# Reshaping a minibinder for nicotinate-nucleotide adenylyltransferase

Our starting design was a minibinder of 64 residues, and how it sat on its target was an open question: it could not be placed with any confidence. That target was nicotinate-nucleotide adenylyltransferase from an Acholeplasmataceae bacterium. All the structures and binding effects here came from predictions, not measurements.

The target: MIVVFGGTFNPPTKAHKEIAEKIKSLFKPTKIIVLPTGDSYTWKKDFVDFSLRQEMLKLVFKEKIYQVSSLENKENYEGTYQSLLQIKELYQEDVYFLLGADNLLYINKWVDYEKIIKEFKLIVVKRDNILIEKYINNNFPSQKDNFTIVNCNLPLSSSHFRSNPKTEADLLDKKVYEYILKHNLYGVNNDV

The starting binder: SLSPDDPRSPELPREDYERLFELAERARETGSEEDIEELSDYMDEVKARNPRGLERFPRSFFSL

Structure prediction before any mutation:
């Protein structure tokens, strides 16, 4: 089976890799597709362009089981369901979608969310004390067997790094931090 | 591409993205029903103004 690891990865952090390695160990997938969101220019105050995020992801996810995909970097992005459907058709394998528990609380706002829940298996990463099992049973009783909950209590890393890029280097793989310095990303080289 | 203010646009105005990020960060930090509901209500407002605008909203930025 294939796991799709969706995220912004702005930047990719040690926590992202730790989650992916835990999923690799627990589910033993044939492939983990790392699926960064495309560019969104209207809110990019601290957002790095897709090509730079893709290069950083390739520095972190080097093993053959990982594939960094550009599927969602396109003008007419059609939402997560279409991305998952295209991946399923391309590889002809079962597709599991990896998401955070907090995303699941708002999944009913996503385009085609009913199709996602009905047609795909979901791996829900529980980072906090959110009672996600109760939420699933109350809101998706007919599809509850499509959900698998994984406990992974890791702190948020990307936003902490972006807020303090000079002092939070330990949140990142060394090669990612060196890339950030080289390209002067996130204001890391600024005097303030 | 279409202006973020066009209801056919898959993008949101910058103010909406900034507010969504702010509300999402708060809801994640507190875990309170009030903060979860406030974000949910704001997403409904955004969806009503820009039906396609949430299509590009990062699905994992809350936790990953």
């Amino acid at each position: 089976m294939i796991v799709v690891f969706g995220g912004t990865f702005n930047p990719p952090t040690k926590a992202h890799k730790e989650i992916a390695e835990k999923i690799k160990s627990l589910f033993k997938p044939t492939k983990i597709i790392v699926l960064p969101t495309g560019d969104s220019y209207t809110w990019k105050k601290d957002f790095v362009d897709f090509s730079l995020r893709q290069e950083m992801l390739k520095l972190v996810f080097k093993e053959k089981i990982y594939q960094v995909s550009s599927l969602e970097n396109k003008e007419n992005y059609e939402g997560t369901y279409q991305s998952l459907l295209q991946i399923k058709e391309l590889y002809q394998e079962d597709v599991y979608f990896l998401l955070g528990a907090d995303n699941l609380l708002y999944i009913n706002k996503w385009v085609d969310y009913e199709k996602i829940i009905k047609e795909f298996k979901l791996i829900v990463v529980k980072r906090d004390n959110i009672l996600i099992e109760k939420y699933i049973n109350n809101n998706f009783p007919s599809q509850k067997d499509n959900f698998t909950i994984v406990n992974c209590n890791l702190p948020l890393s990307s936003s902490h790094f972006r807020s303090n890029p000079k002092t939070e280097a330990d949140l990142l793989d060394k090669k990612v931090y060196e890339y950030i310095l080289k390209h002067n990303l996130y204001g890391v080289n600024n005097d303030v | 591409s279409l202006s973020p203010d066009d209801p056919r646009s898959p993008e949101l105005p910058r103010e909406d993205y900034e507010r969504l990020f702010e509300l999402a960060e708060r809801a994640r930090e507190t875990g309170s029903e009030e903060d979860i509901e406030e974000l949910s209500d704001y997403m409904d407002e955004v969806k009503a103004r820009n039906p396609r605008g949430l299509e590009r909203f990062p699905r994992s930025f809350f936790s990953l």

Each step applied changes to the best design so far, which I'll call the parent sequence. Residues belong to the binder unless I assign them to the target.

## 1. R52Y and S60D

What R52Y and S60D did, basically, was boost predicted binding enormously. We now had a credible pose, with both new residues on helix 3: Tyr52 lay against target Glu78 and Val111, and Asp60 against target Phe47. The ring plausibly offered those loops a broad packing surface, but neither change could take the credit alone. Both were carried forward.

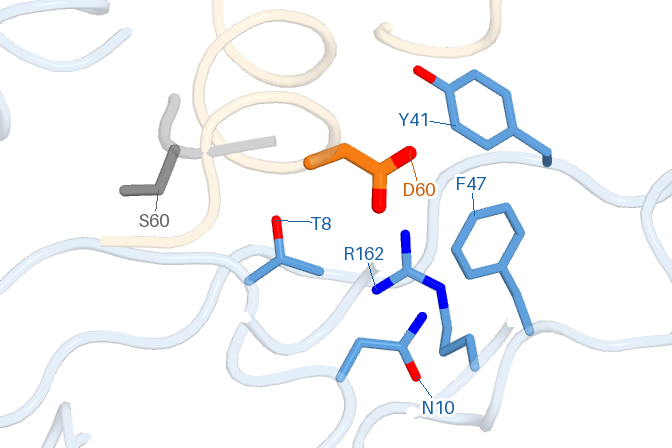
S60D near target Thr8 and Phe47, with the old binder overlaid on the new pose, the old side chain gray, the new orange and target residues blue. The close-ups each come from a single predicted structure, whose polar contacts are dashed; the text follows the consensus of the predictions, so the two can differ.

## 2. L54Q and E55M

Next came L54Q with E55M, and the result was a far looser predicted binder than the parent sequence. Leu54 had leaned on target Lys109, while Glu55 had hydrogen-bonded to target Thr80 and the Val111 backbone. Afterward, no reliable pose remained. Methionine probably could not replace those bonds, and the pair was dropped.

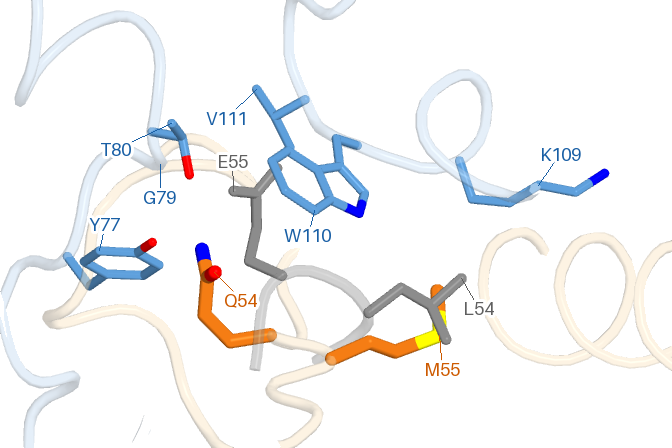
L54Q and E55M overlaid on the earlier pose, near target Thr80, Lys109 and Val111.

## 3. S1Q and P58L

As a result of S1Q and P58L, a great deal of predicted affinity was gained. Pro58 had only grazed target Asn103 and Trp110; Leu58 settled against target Lys109. At the chain's start, a faint contact with target Glu75 became a hydrogen bond from the Gln1 backbone. The Phe62 backbone also bonded to target Asn103, so removing proline may have let helix 3 seat better. Both changes stayed.

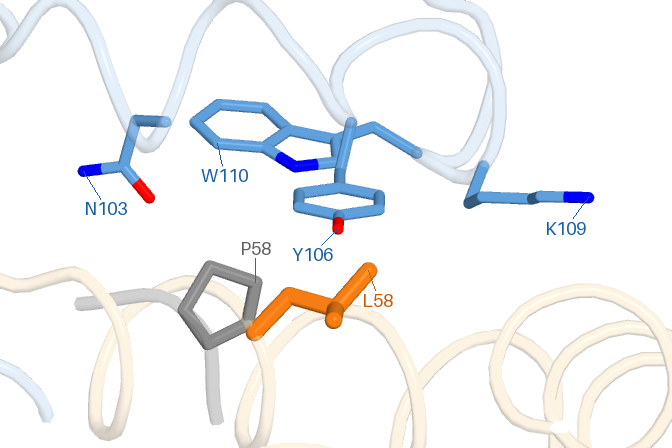
P58L among target Asn103, Tyr106, Lys109 and Trp110.

## 4. S40D and F62Y

The variant with S40D and F62Y was predicted to associate more readily than the parent sequence. On helix 2, Ser40's hydrogen bond to target Lys109 became a salt bridge from Asp40. Tyr62 kept phenylalanine's contacts with target Asp102, Asn103 and Tyr106. Elsewhere, the Leu12 backbone bonded to target Tyr41, and Lys47 to the backbone of target Asn108. The charge pair was a tempting explanation, though never isolated. Both changes joined the parent sequence.

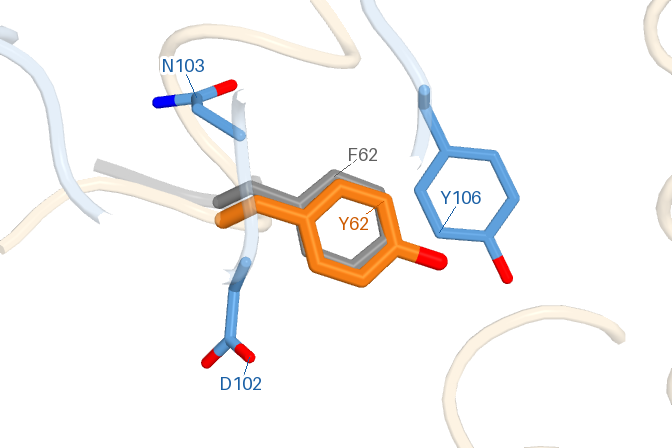
F62Y beside target Asp102, Asn103 and Tyr106.

## 5. R59F and Y62K

What R59F and Y62K did was sharply reduce modelled binding. Arg59, on helix 3, had formed a salt bridge with target Glu72 and hydrogen bonds with target Tyr77 and Thr80. Phenylalanine gave these up, reaching target Gly6, Gly7 and Thr37 instead. Lys62 retained only target Asp102. The new packing apparently could not cover the losses, and neither change was kept.

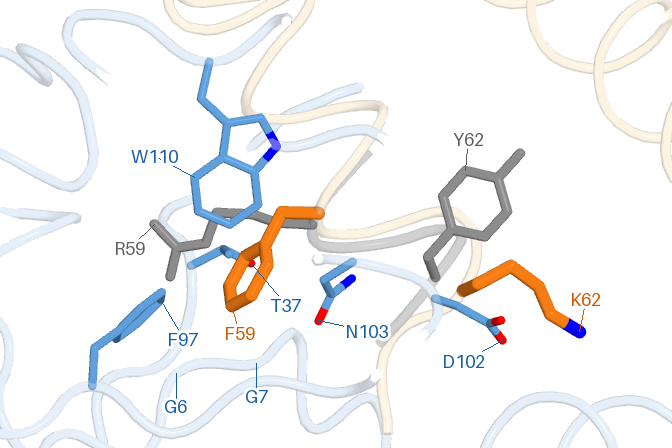
R59F and Y62K near target Gly6, Thr37, Asp102 and Trp110.

## 6. L39V and L64T

Here L39V and L64T were evaluated, and the binder came out looser in the prediction. Leu39, on helix 2, had reached target Tyr106; the shorter valine held no lasting contact. Terminal Leu64 had nestled among target Phe5, Ile19, Gly100 and Val125, whereas threonine made a backbone hydrogen bond to target Arg127. Lost hydrophobic contact was the likely cost. Both leucines stayed.

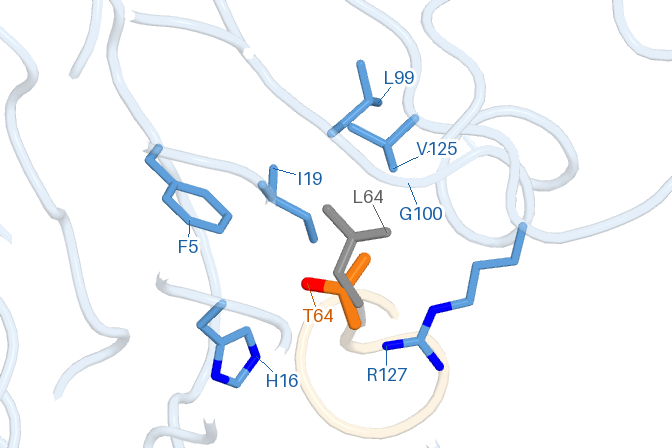
L64T near target Phe5, Ile19, Val125 and Arg127.

## 7. L58D and Y62L

With L58D and Y62L, computed affinity was lost. Asp58 left target Lys109 and hydrogen-bonded to target Asn103 and Trp110. Leu62 kept the backbone bond to target Asn103, but rested only on target Tyr106. Perhaps the new bonds could not repay the reduced packing and the cost of stripping water from aspartate. The parent sequence stood.

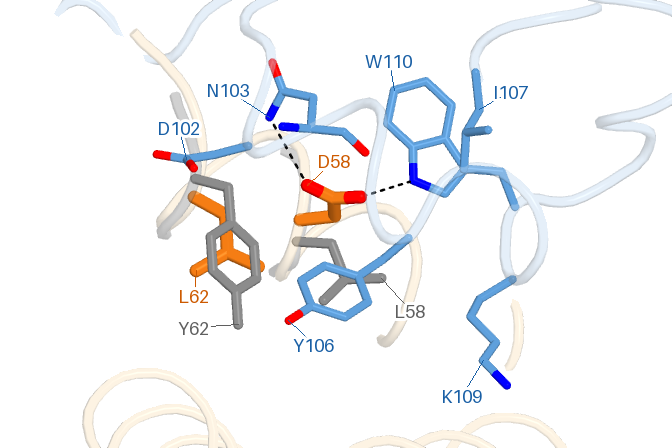
L58D and Y62L with target Asn103, Tyr106, Lys109 and Trp110.

## 8. M43F and Y62K

The M43F and Y62K variant was expected to associate far less readily, and was set aside. Phe43, on helix 2, touched target Tyr106 and Lys109, just as methionine had. Lys62 again lost target Asn103 and Tyr106. That pointed suspicion at the lysine, even with acidic target Asp102 beside it, although the bulkier Phe43 could have contributed.

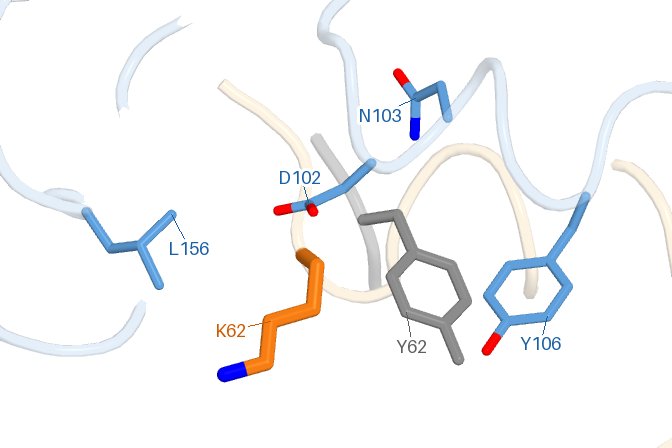
Y62K beside target Asp102, Asn103 and Tyr106.

## 9. E55I and Y62D

What E55I and Y62D did, basically, was cut predicted binding severely. Ile55 lay against target Trp110 and Val111, but lacked glutamate's hydrogen bonds to target Tyr77, Thr80 and the Val111 backbone. Asp62 brought its negative charge close to target Asp102. Missing bonds and repulsion probably added up, and both changes were discarded.

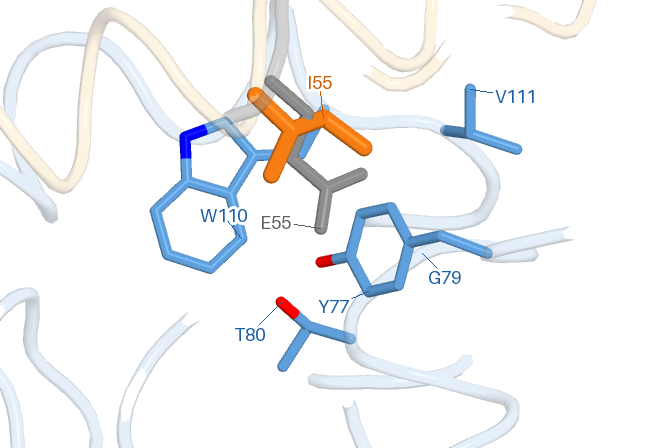
E55I among target Tyr77, Thr80, Trp110 and Val111.

## 10. E18Q and E55K

Then it was the turn of E18Q and E55K, which gave a much looser modelled binder. On helix 1, position 18 lost only a glancing contact with target Trp43. Lys55 still hydrogen-bonded to target Tyr77 and Thr80, but no longer to the target backbone at Thr80 and Val111. Backbone NH groups need an acceptor, which may explain why lysine, a donor, made a poor substitute. Neither change survived.

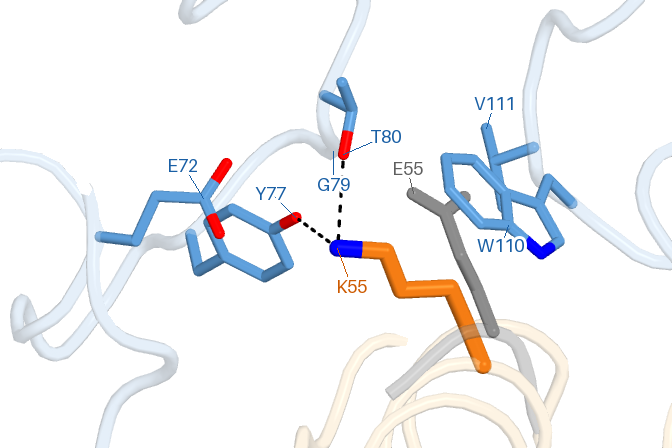
E55K near target Glu72, Tyr77, Thr80 and Val111.

## 11. Q1Y and Y62T

As a result of Q1Y and Y62T, predicted affinity fell. Tyr1 made a backbone hydrogen bond to target Glu75, which Gln1 by now only brushed. Thr62 hydrogen-bonded to target Asp102, but surrendered the ring's packing across target Asp102, Asn103 and Tyr106. Covering that helix seemed worth more than the added bonds, and the pair was rejected.

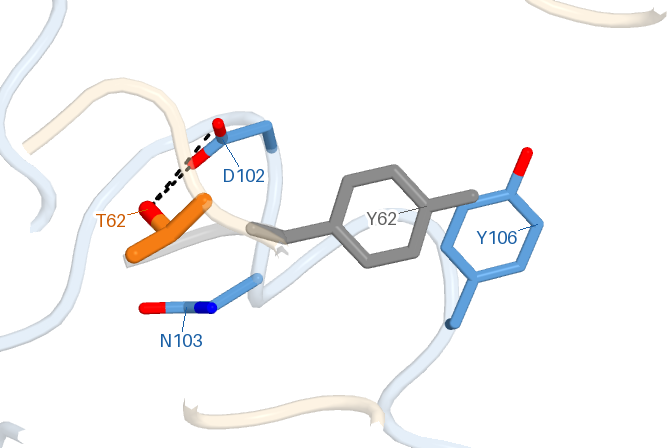
Y62T beside target Asp102, Asn103 and Tyr106.

## 12. Y52R and L58M

The variant carrying Y52R and L58M was computed to associate less readily than the parent sequence. Arg52 gained hydrogen bonds to target Asn76 and the Tyr77 backbone, but lost tyrosine's contact with target Val111. Met58 spread from target Lys109 onto target Tyr106 and Trp110. So the interface looked richer, and the contacts did not readily explain the decline. Neither change was adopted.

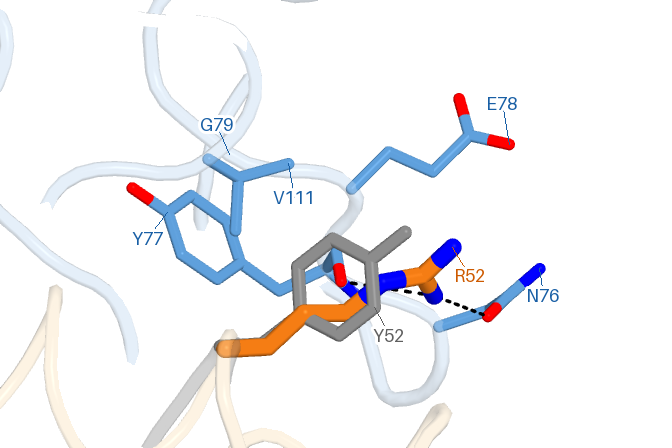
Y52R near target Asn76, Tyr77, Glu78 and Val111.

## 13. Y52F and Y62N

What Y52F and Y62N did was lower expected binding. Phe52 kept target Tyr77, Glu78 and Val111 and added target Gly79, while Asn62 kept all of tyrosine's partners. Again the contacts offered little explanation; a smaller surface at 62 or the missing hydroxyl at 52 might have mattered. Both tyrosines remained.

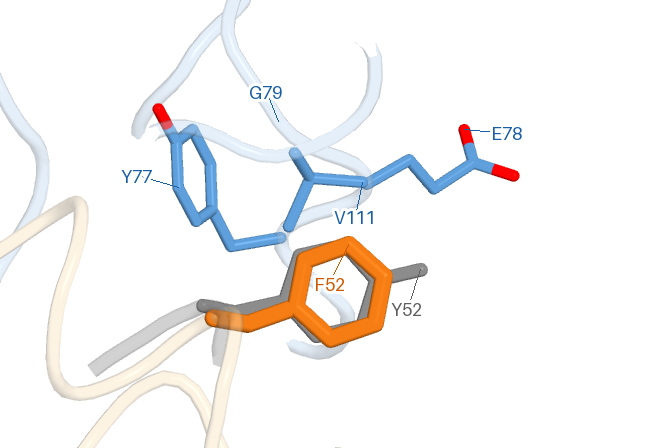
Y52F among target Tyr77, Glu78, Gly79 and Val111.

## 14. L54G and L64G

When L54G and L64G were evaluated, the prediction was a looser binder. Leu54 had little to lose, having only skimmed target Lys109. Gly64, however, vacated the hydrophobic patch around target Phe5, Ile19 and Val125, leaving just faint contacts nearby. That echoed step 6, though glycine at 54 may also have destabilized helix 3. The parent sequence was retained.

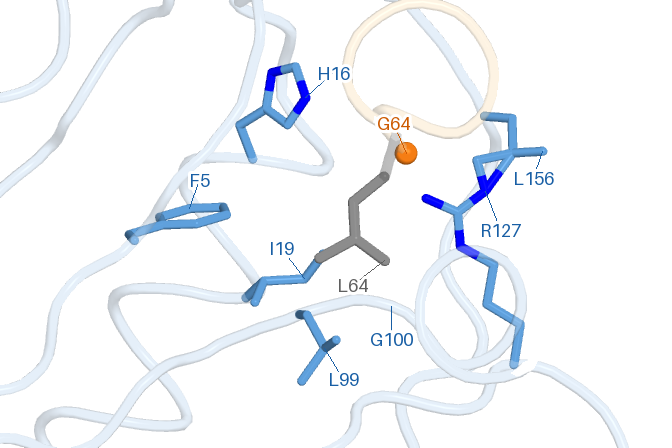
L64G near target Phe5, His16, Ile19 and Arg127.

## 15. E55I and L58Q

Following E55I and L58Q, much of the computed affinity was lost. Ile55 again exchanged glutamate's hydrogen bonds for packing, and Gln58 left target Lys109 to bond with the backbone of target Tyr106. As in step 9, Arg59 lost its bond to target Thr80, suggesting that Glu55 helped position it. The pair went no further.

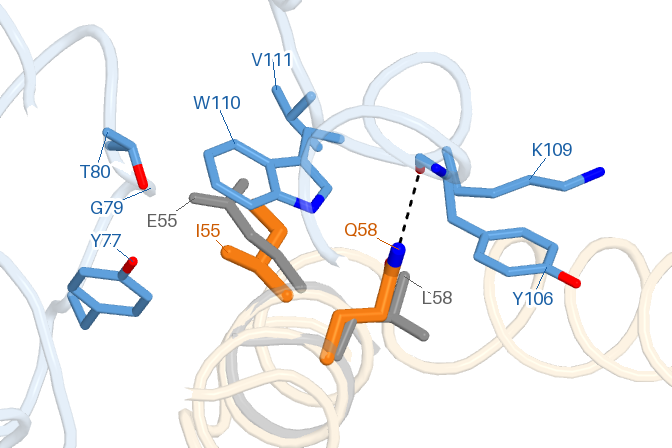
E55I and L58Q with target Thr80, Tyr106, Lys109 and Trp110.

## 16. E18Y and E55I

The E18Y and E55I variant was predicted to associate less readily, and was not kept. Tyr18 rested on target Trp43, which glutamate had scarcely reached, while Ile55 once more lacked the bonds to target Tyr77, Thr80 and Val111. The setback was milder than in the other E55I pairs, perhaps because the aromatic contact compensated, or because their companion changes did harm of their own.

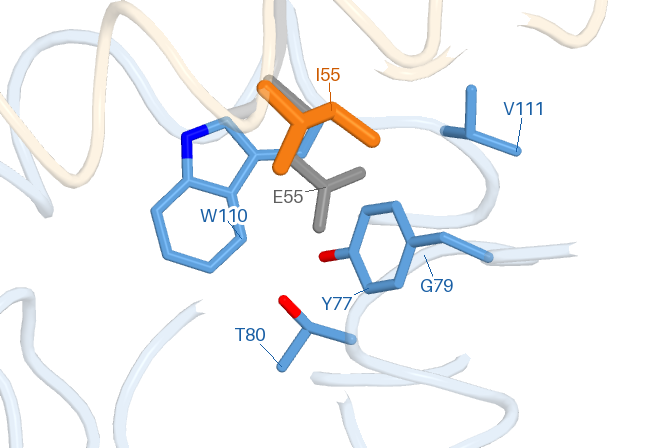
E55I beside target Tyr77, Thr80, Trp110 and Val111.

## What this target asked of a binder

The best design came from step 4 and carried S1Q, S40D, R52Y, P58L, S60D and F62Y. It had a confidently modelled interface and far better predicted binding than the start.

Its sequence: QLSPDDPRSPELPREDYERLFELAERARETGSEEDIEELDDYMDEVKARNPYGLERFLRDFYSL

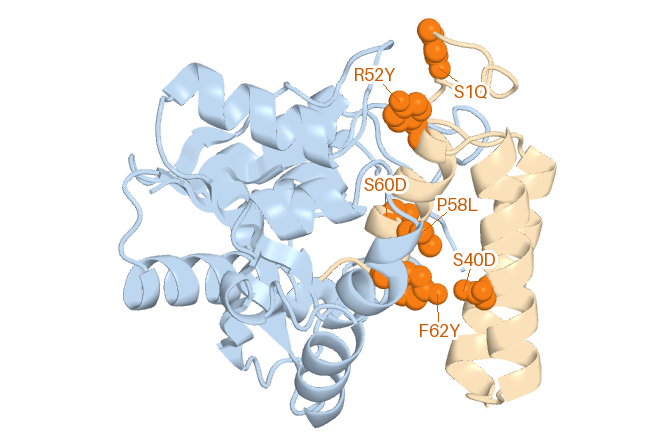
The whole final complex, with the target pale blue, the binder pale orange and side chains differing from the start as orange spheres.

Because changes came in pairs, the lessons for single positions remained inferences. The predictions favored a polar center on helix 3: an acceptor, Glu55, for target Tyr77, Thr80 and the Val111 backbone, and a positive Arg59 for target Glu72. Around it, they favored tyrosines at 52 and 62, leucine at 58, and Asp60, which ended up hydrogen-bonded to target Thr8. Beyond that helix, they favored a hydrophobic Leu64 against target Phe5, Ile19 and Val125. Helix 2 supplied acidic Asp40 and Asp44 for target Lys109, and nonpolar Leu39 and Met43 for target Tyr106, while Glu11, Leu12, Arg14 and Tyr17 covered the target loop bearing Tyr41 and Trp43.

The predictions disfavored replacing Glu55 or Arg59, shrinking Leu64, and putting a nonaromatic residue, especially a charged one, at 62. New contacts elsewhere did not make up for those losses.